Scientist: The target is a HigB family toxin of a type II toxin-antitoxin system from Deinococcus.

Target sequence: MMTICHHVCMPMNVIAWKKLKTFADRYPDALEPLDHWYKLARKANYTSFADVKEDFGSADWVGGYIVFNIGGNKYRLIVFPNFEGKRLLVEAIFTHKEYDAWKP

Starting nanobody, numbered sequentially: QVQLQESGGGLVQAGGSLRLSCAASGNIFSSNLNGWYRQAPGKEREFVAGILRRRGTIYADSVKGRFTISRDNAKNTVYLQMNSLKPEDTAVYYCAVALGGSFGLGDEDYYWGQGTQVTVSS

Folding the sequences together gives this model.
Amino acid sequence: MMTICHHVCMPMNVIAWKKLKTFADRYPDALEPLDHWYKLARKANYTSFADVKEDFGSADWVGGYIVFNIGGNKYRLIVFPNFEGKRLLVEAIFTHKEYDAWKP
Amino acid sequence: QVQLQESGGGLVQAGGSLRLSCAASGNIFSSNLNGWYRQAPGKEREFVAGILRRRGTIYADSVKGRFTISRDNAKNTVYLQMNSLKPEDTAVYYCAVALGGSFGLGDEDYYWGQGTQVTVSS
């Protein structure tokens, strides 16, 4: 039986992506890893953090945020998810030092 | 047109406390990273404290445990509570709203306040 999948199958809407382009102007080696993350995330259909970990095995759940590793250990992308609403809100992107100082 | 106005600076003895306020003319704090920076004479501007859009804070090592950043969305105001002040904390303090997703951007990627002088006497 084939069921038409409405909101559950809809791709994620990545909000505030422009902030990551601004970061990449300062940190050019972040551009390609961020673009790769964005392209994968905006096509995905996540219903939970477990779905995110299937695409991004090193992702962590921290204080209601999803934290992605970008460019190996160099950067941390901080995203607030709304799985029901199919939104990924880009909150911040931190260098390793900023992330270590972050108190969620 | 967004404008940021700091207040609460002044002269205080070492060990004392001050609370800085930063009021915005628009609802810009809820959509961006908010921070405090400071600049002592002859030195580069340095990061002091930051607060994320929803929750979470970052502090420079030199102020951890002494300073607290907070936000009141109803008043569209960000605060910096400064306790146990030291002469080394003497600087002009600037409120900033980061238009990008980081506290390490160039000056053109922020809205800046005019600054408020904090002077800590020994």

Colleague: All structures and effects on binding here are computed estimates, untested by experiment.

Scientist: The first step changes the binder's leucine 52 to valine and leucine 99 to alanine. Leu52 rests against target Glu91, Phe94 and Trp102, while Leu99 grazes target Lys19. What happens?

Colleague: Predicted affinity decreases sharply, and no reliable pose emerges. Valine may be too short to reach the aromatic rings, though either substitution could be responsible.

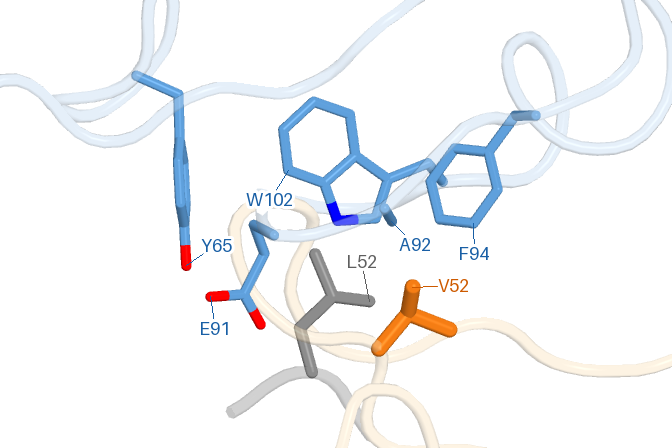
Leucine 52 to valine, overlaid on the earlier pose near target Glu91, Phe94 and Trp102, with the old side chain gray, the new one orange and target residues blue. Each close-up shows one of several predicted models, with close polar atoms joined by dashes; the text follows the consensus of the predictions, so the two can differ.

Scientist: What about threonine 57 to alanine and isoleucine 58 to leucine? Thr57 forms a backbone hydrogen bond with target Lys103, and Ile58 touches target Ala101 and Trp102.

Colleague: This is a poorer predicted binder, with an uncertain placement. Both original residues are beta-branched, which may help keep that backbone extended.

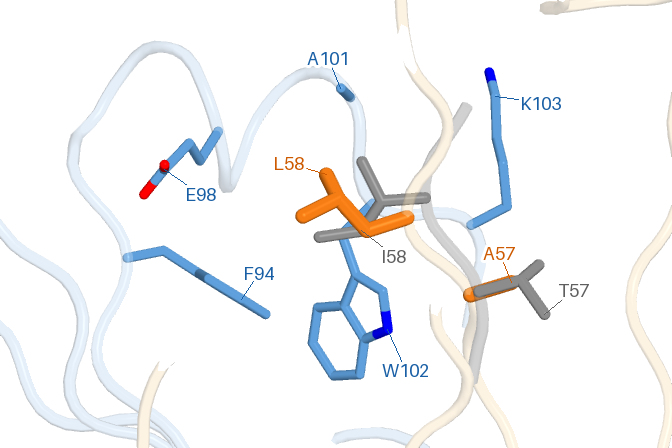
Threonine 57 to alanine and isoleucine 58 to leucine, by target Ala101, Trp102 and Lys103.

Scientist: Next come glycine 56 to serine and glycine 101 to leucine. Gly56 brushes target Trp102, Lys103 and Pro104; Gly101 hydrogen-bonds to target Ile93, backbone to backbone.

Colleague: The pair is computed to be favorable and becomes the template, the design that further substitutions build on. Ser56 hydrogen-bonds to target Trp102 and sits against Pro104. Leu101 keeps the backbone bond and nestles among target Lys19, Leu20, Val90 and Ala92. Both plausibly fill space that glycine leaves empty.

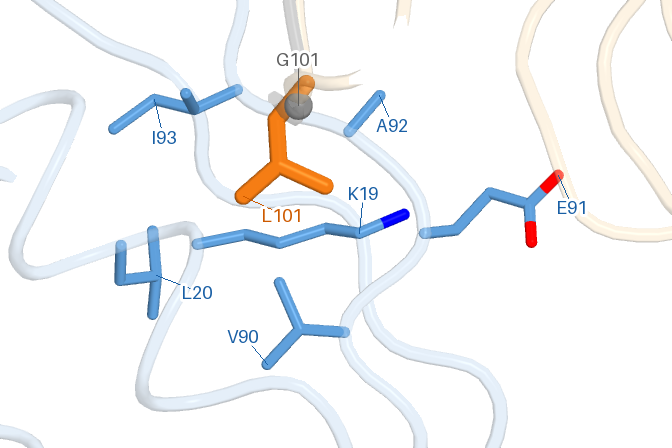
Glycine 101 to leucine, among target Lys19, Leu20, Val90, Ala92 and Ile93.

Scientist: And arginine 54 to glycine? In the template, Arg54 lies against target Tyr65 and Phe80.

Colleague: The calculation disfavors it, so the template stands. Gly54 makes a backbone hydrogen bond to target Tyr65, which apparently does not replace the lost packing here.

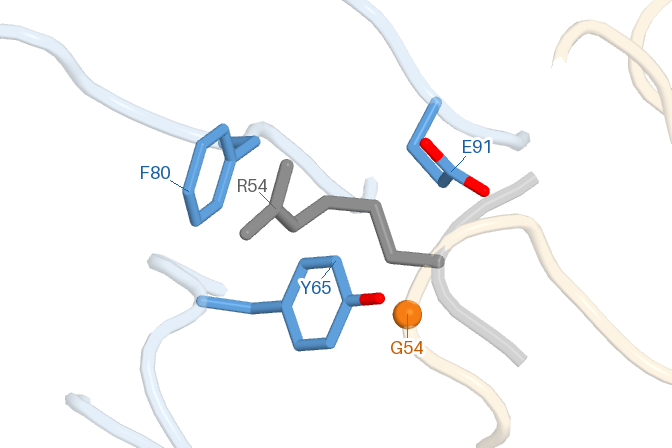
Arginine 54 to glycine, beside target Tyr65 and Phe80.

Scientist: Take leucine 52 to alanine with glutamate 108 to threonine. Leu52 meets target Glu91, Phe94 and Trp102; Glu108 only skims target Arg26.

Colleague: That is predicted to destabilize the complex greatly, leaving no dependable pose. Both steps that shorten Leu52 fare badly, suggesting its reach matters, although neither isolates it.

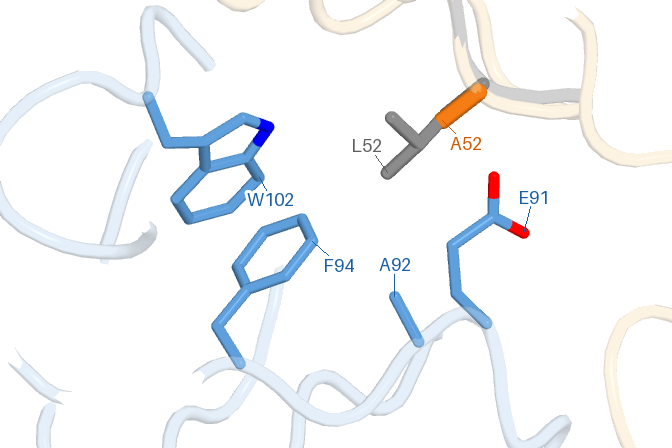
Leucine 52 to alanine, overlaid on the template's pose near target Phe94 and Trp102.

Scientist: How about asparagine 32 to serine and serine 56 to alanine? Asn32 grazes target Lys19, and Ser56 contacts target Trp102 and Pro104.

Colleague: It is a much poorer predicted binder, without a trustworthy pose. Alanine lacks the hydroxyl for bonding to target Trp102, which may explain part of the loss.

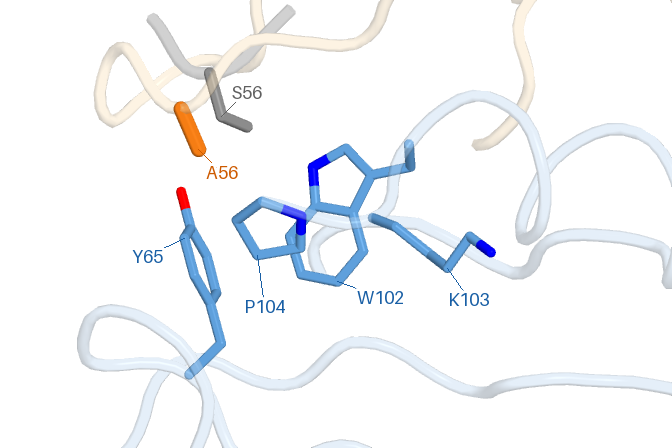
Serine 56 to alanine, near target Trp102 and Pro104.

Scientist: Now arginine 53 to tryptophan. Arg53 touches target Leu89, forms a salt bridge with Glu91, and hydrogen-bonds to Glu91 and the Val90 backbone.

Colleague: This is computed to be highly unfavorable. Trp53 still leans on target Leu89 and Glu91, but the polar bonds disappear. A bulky ring seems to offer little in exchange.

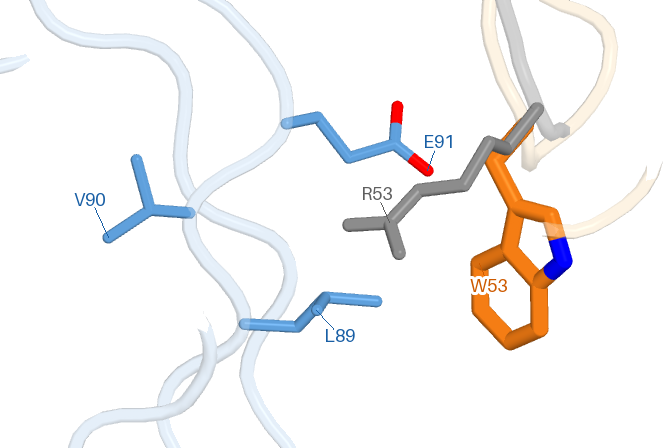
Arginine 53 to tryptophan, along target Leu89, Val90 and Glu91.

Scientist: What does serine 56 to methionine do on its own, given Ser56's contacts with target Trp102 and Pro104?

Colleague: Predicted affinity decreases steeply, and the binder has no convincing placement. Methionine is probably too long for this spot and cannot supply the hydroxyl.

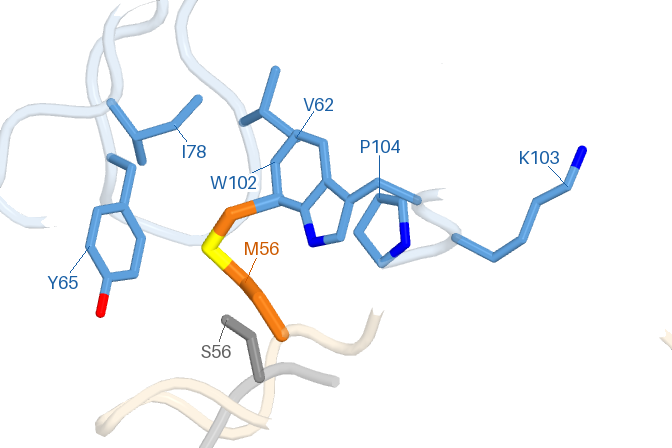
Serine 56 to methionine, near target Tyr65, Trp102 and Pro104.

Scientist: Consider asparagine 32 to lysine and glycine 104 to proline. They lightly touch target Lys19 and Glu98, respectively.

Colleague: The calculation strongly disfavors them and gives no reliable pose. The new lysine might repel target Lys19, or proline might distort the binder's CDR3 loop.

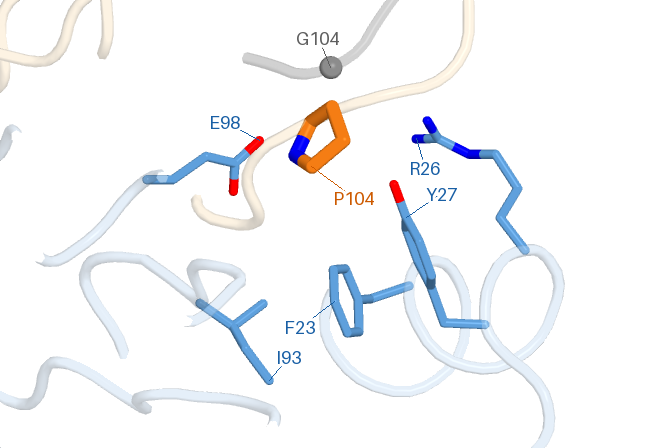
Glycine 104 to proline, near target Arg26, Tyr27 and Glu98.

Scientist: Then arginine 54 to alanine and tyrosine 59 to serine? Arg54 covers target Tyr65 and Phe80, while Tyr59 just reaches target Ala101.

Colleague: The result is a poorer predicted binder. Ala54 still touches both rings and adds a backbone bond to target Glu91, but the binder's Leu52 loses target Phe94. That loss may matter, though contacts are also gained elsewhere.

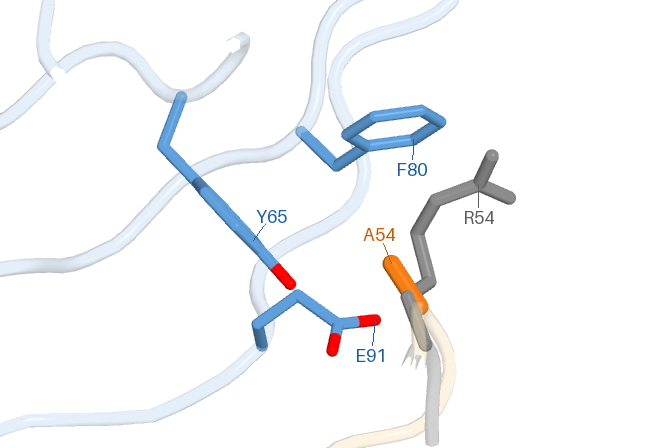
Arginine 54 to alanine, beside target Tyr65, Phe80 and Glu91.

Scientist: Suppose we take asparagine 32 to histidine and serine 56 back to glycine. Asn32 skims target Lys19, and Ser56 bonds to target Trp102.

Colleague: That is computed to be unfavorable. His32 finds no lasting partner, and Gly56 merely brushes the target. This fits a useful role for the serine, though histidine may share the blame.

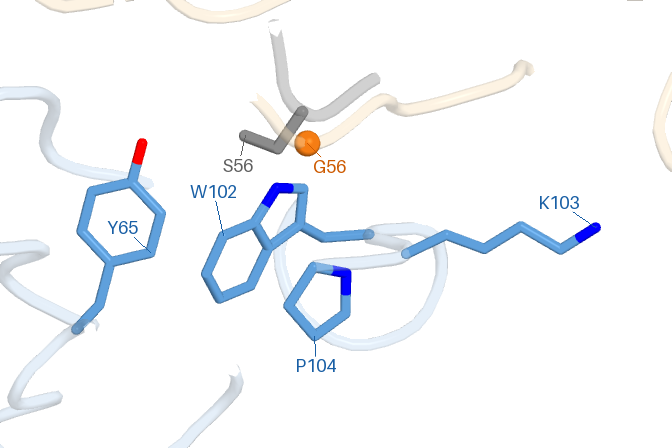
Serine 56 to glycine, near target Trp102, Lys103 and Pro104.

Scientist: What if asparagine 32 to histidine comes with glycine 100 to threonine? Both old residues graze target Lys19.

Colleague: Predicted affinity decreases. Thr100 gains contact with target Thr22, but the binder's Arg53 leaves target Leu89 and approaches the like-charged Lys19. The contacts do not establish a cause.

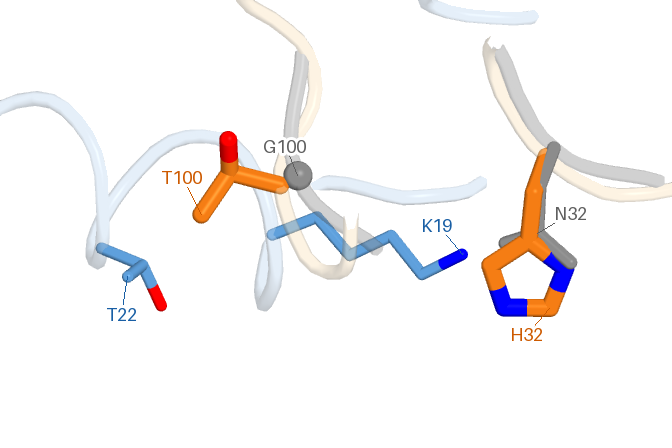
Asparagine 32 to histidine and glycine 100 to threonine, near target Lys19 and Thr22.

Scientist: Next, tyrosine 59 to phenylalanine and leucine 101 to lysine. Tyr59 skims target Ala101; Leu101 sits among target Lys19, Leu20, Val90 and Ala92 and bonds to the Ile93 backbone.

Colleague: These are predicted to destabilize the complex severely, with no credible pose. The likelier cause is placing a positive charge in a mostly hydrophobic patch beside target Lys19.

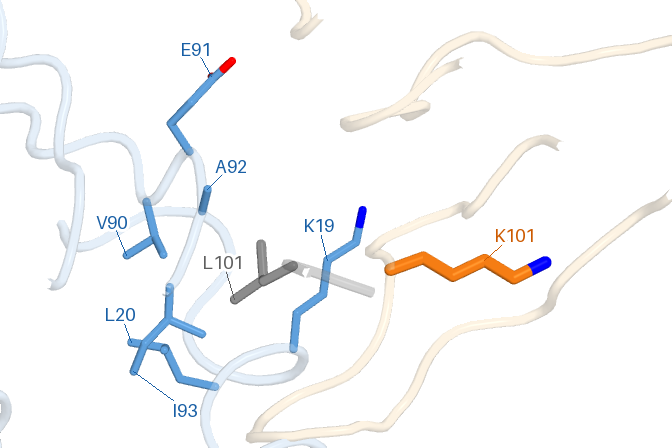
Leucine 101 to lysine, overlaid on the template's pose among target Lys19, Leu20, Val90 and Ala92.

Scientist: How does serine 56 to isoleucine fare, replacing the residue bonded to target Trp102?

Colleague: It is heavily disfavored by the calculation, and its placement is uncertain. As with methionine, a larger nonpolar side chain seems ill suited here.

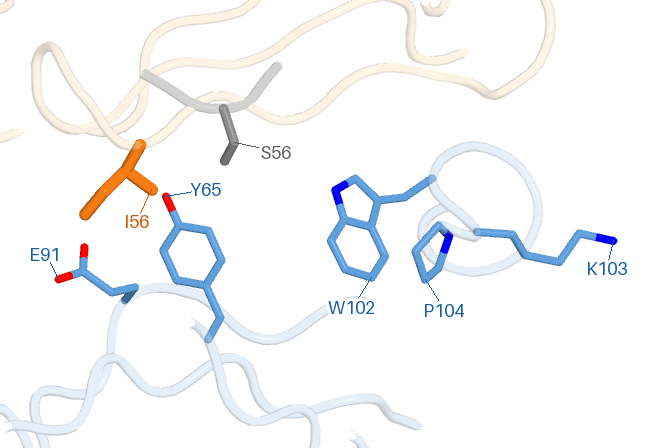
Serine 56 to isoleucine, near target Tyr65, Trp102 and Pro104.

Scientist: And glycine 104 to aspartate? Gly104 makes only glancing contact with target Glu98.

Colleague: Predicted affinity increases, and this becomes the template. Asp104 forms a salt bridge and a backbone hydrogen bond with target Arg26, and both bonds to and rests against target Tyr27. Its carboxylate likely complements this basic, polar edge.

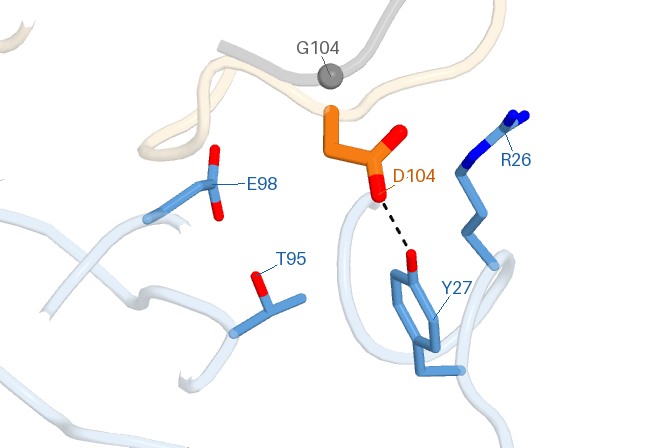
Glycine 104 to aspartate, beside target Arg26 and Tyr27.

Scientist: Take arginine 53 to proline with serine 102 to threonine. Arg53 bonds to target Val90 and Glu91 but now lies near target Lys19. Ser102 touches target Phe23.

Colleague: This is a better predicted binder and the new template. Pro53 sits against target Glu91, while Thr102 keeps Phe23 and hydrogen-bonds to target Glu98. Proline gives up the salt bridge but removes a like-charge encounter and may stiffen the loop without tryptophan's bulk. Either substitution could drive the gain.

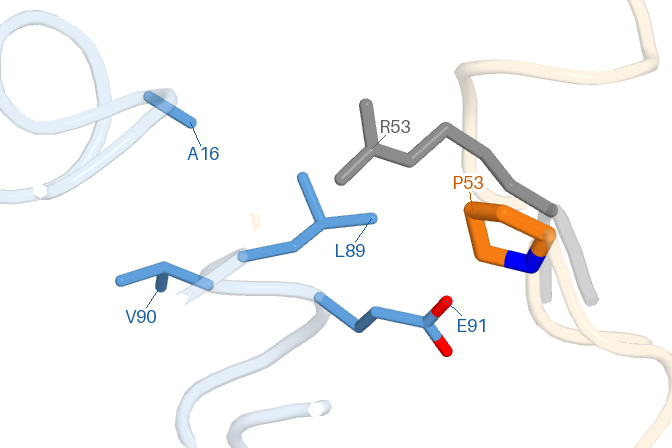
Arginine 53 to proline, by target Val90 and Glu91.

Scientist: What about arginine 54 to glycine with glutamate 108 to proline? Arg54 now contacts target Phe80 and Glu91, and Glu108 has no consistent partner.

Colleague: Predicted affinity is essentially unchanged, so the template stays. Gly54 retains the backbone bond to target Glu91, and Pro108 meets target Arg26. That contact may offset the lost packing, or Arg54 may matter less in this template.

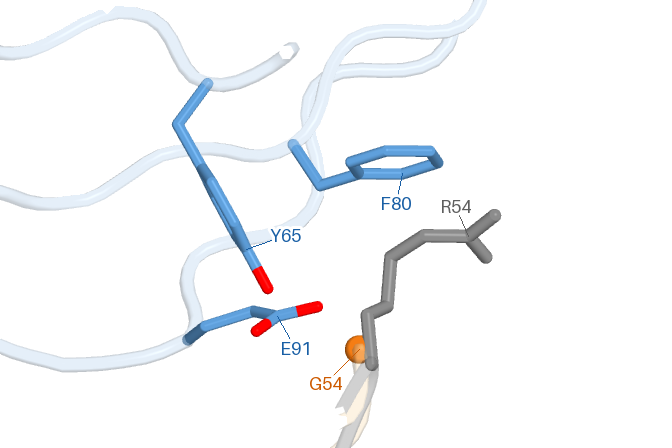
Arginine 54 to glycine, near target Tyr65, Phe80 and Glu91.

Scientist: Then leucine 33 to histidine and leucine 99 to phenylalanine? Leu33 brushes target Glu91 and Ala92, and Leu99 brushes target Lys19.

Colleague: The calculation disfavors the pair. His33 bonds to the target's Glu91 backbone and touches Ala92, while Phe99 adds little. However, binder Asn32, Leu52 and Phe103 lose target Lys19, Trp102 and Phe94, respectively, which may outweigh the gains.

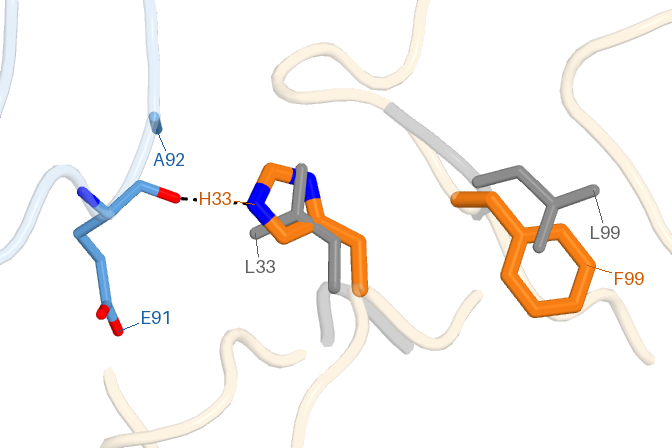
Leucine 33 to histidine and leucine 99 to phenylalanine, with target Glu91 and Ala92.

Scientist: And leucine 33 to glutamate with serine 56 to tyrosine? Leu33 skims target Glu91 and Ala92; Ser56 contacts target Trp102 and Pro104.

Colleague: That is computed to be very unfavorable, with no reliable pose. Glutamate could repel target Glu91, and tyrosine is probably too large despite its hydroxyl.

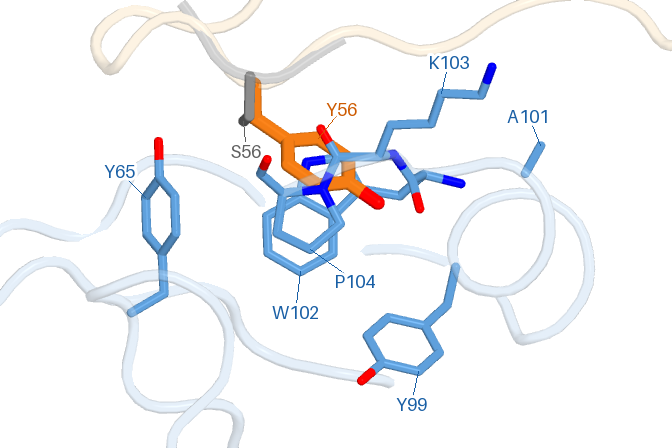
Serine 56 to tyrosine, overlaid on the template's pose near target Tyr65, Trp102 and Pro104.

Scientist: Which design comes out best overall?

Colleague: The one carrying Pro53, Ser56, Leu101, Thr102 and Asp104. It is a far better predicted binder than the start, with a moderately confident interface: QVQLQESGGGLVQAGGSLRLSCAASGNIFSSNLNGWYRQAPGKEREFVAGILPRRSTIYADSVKGRFTISRDNAKNTVYLQMNSLKPEDTAVYYCAVALGLTFDLGDEDYYWGQGTQVTVSS

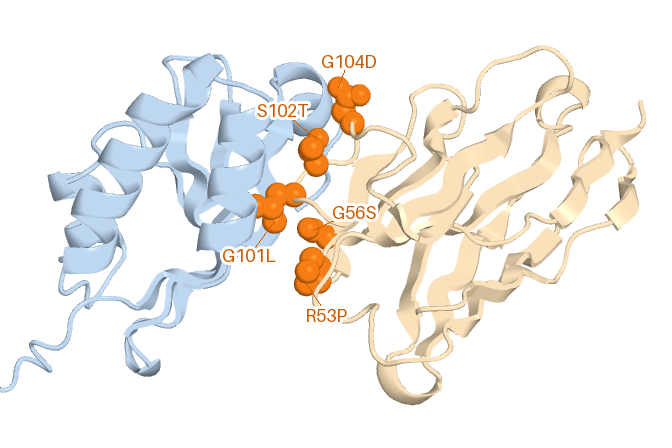
The final complex, with the target pale blue, the binder pale orange and side chains that differ from the start as orange spheres.

Scientist: So what does this target want from a binder?

Colleague: The predictions favor hydrophobic packing supported by backbone hydrogen bonds. In CDR2, that means leucine at 52 against target Phe94 and Trp102, a small hydroxyl at 56 for target Trp102, Thr57 bonded to the target's Lys103 backbone, and Ile58 alongside. Proline is accommodated at 53, and Arg54 covers target Phe80, though its value may depend on context.

In CDR3, they favor leucine at 101 against target Leu20 and Ala92 with its backbone bonded to Ile93, threonine at 102 between target Phe23 and Glu98, and Phe103 on target Phe94. Aspartate is favored at 104, although its salt bridge to target Arg26 is not evident in the final model.

They argue against larger residues at 56 and tryptophan at 53. On evidence from paired substitutions only, they also discourage shortening Leu52, putting lysine at 101, and replacing Asn32, which ends up hydrogen-bonded to target Lys19.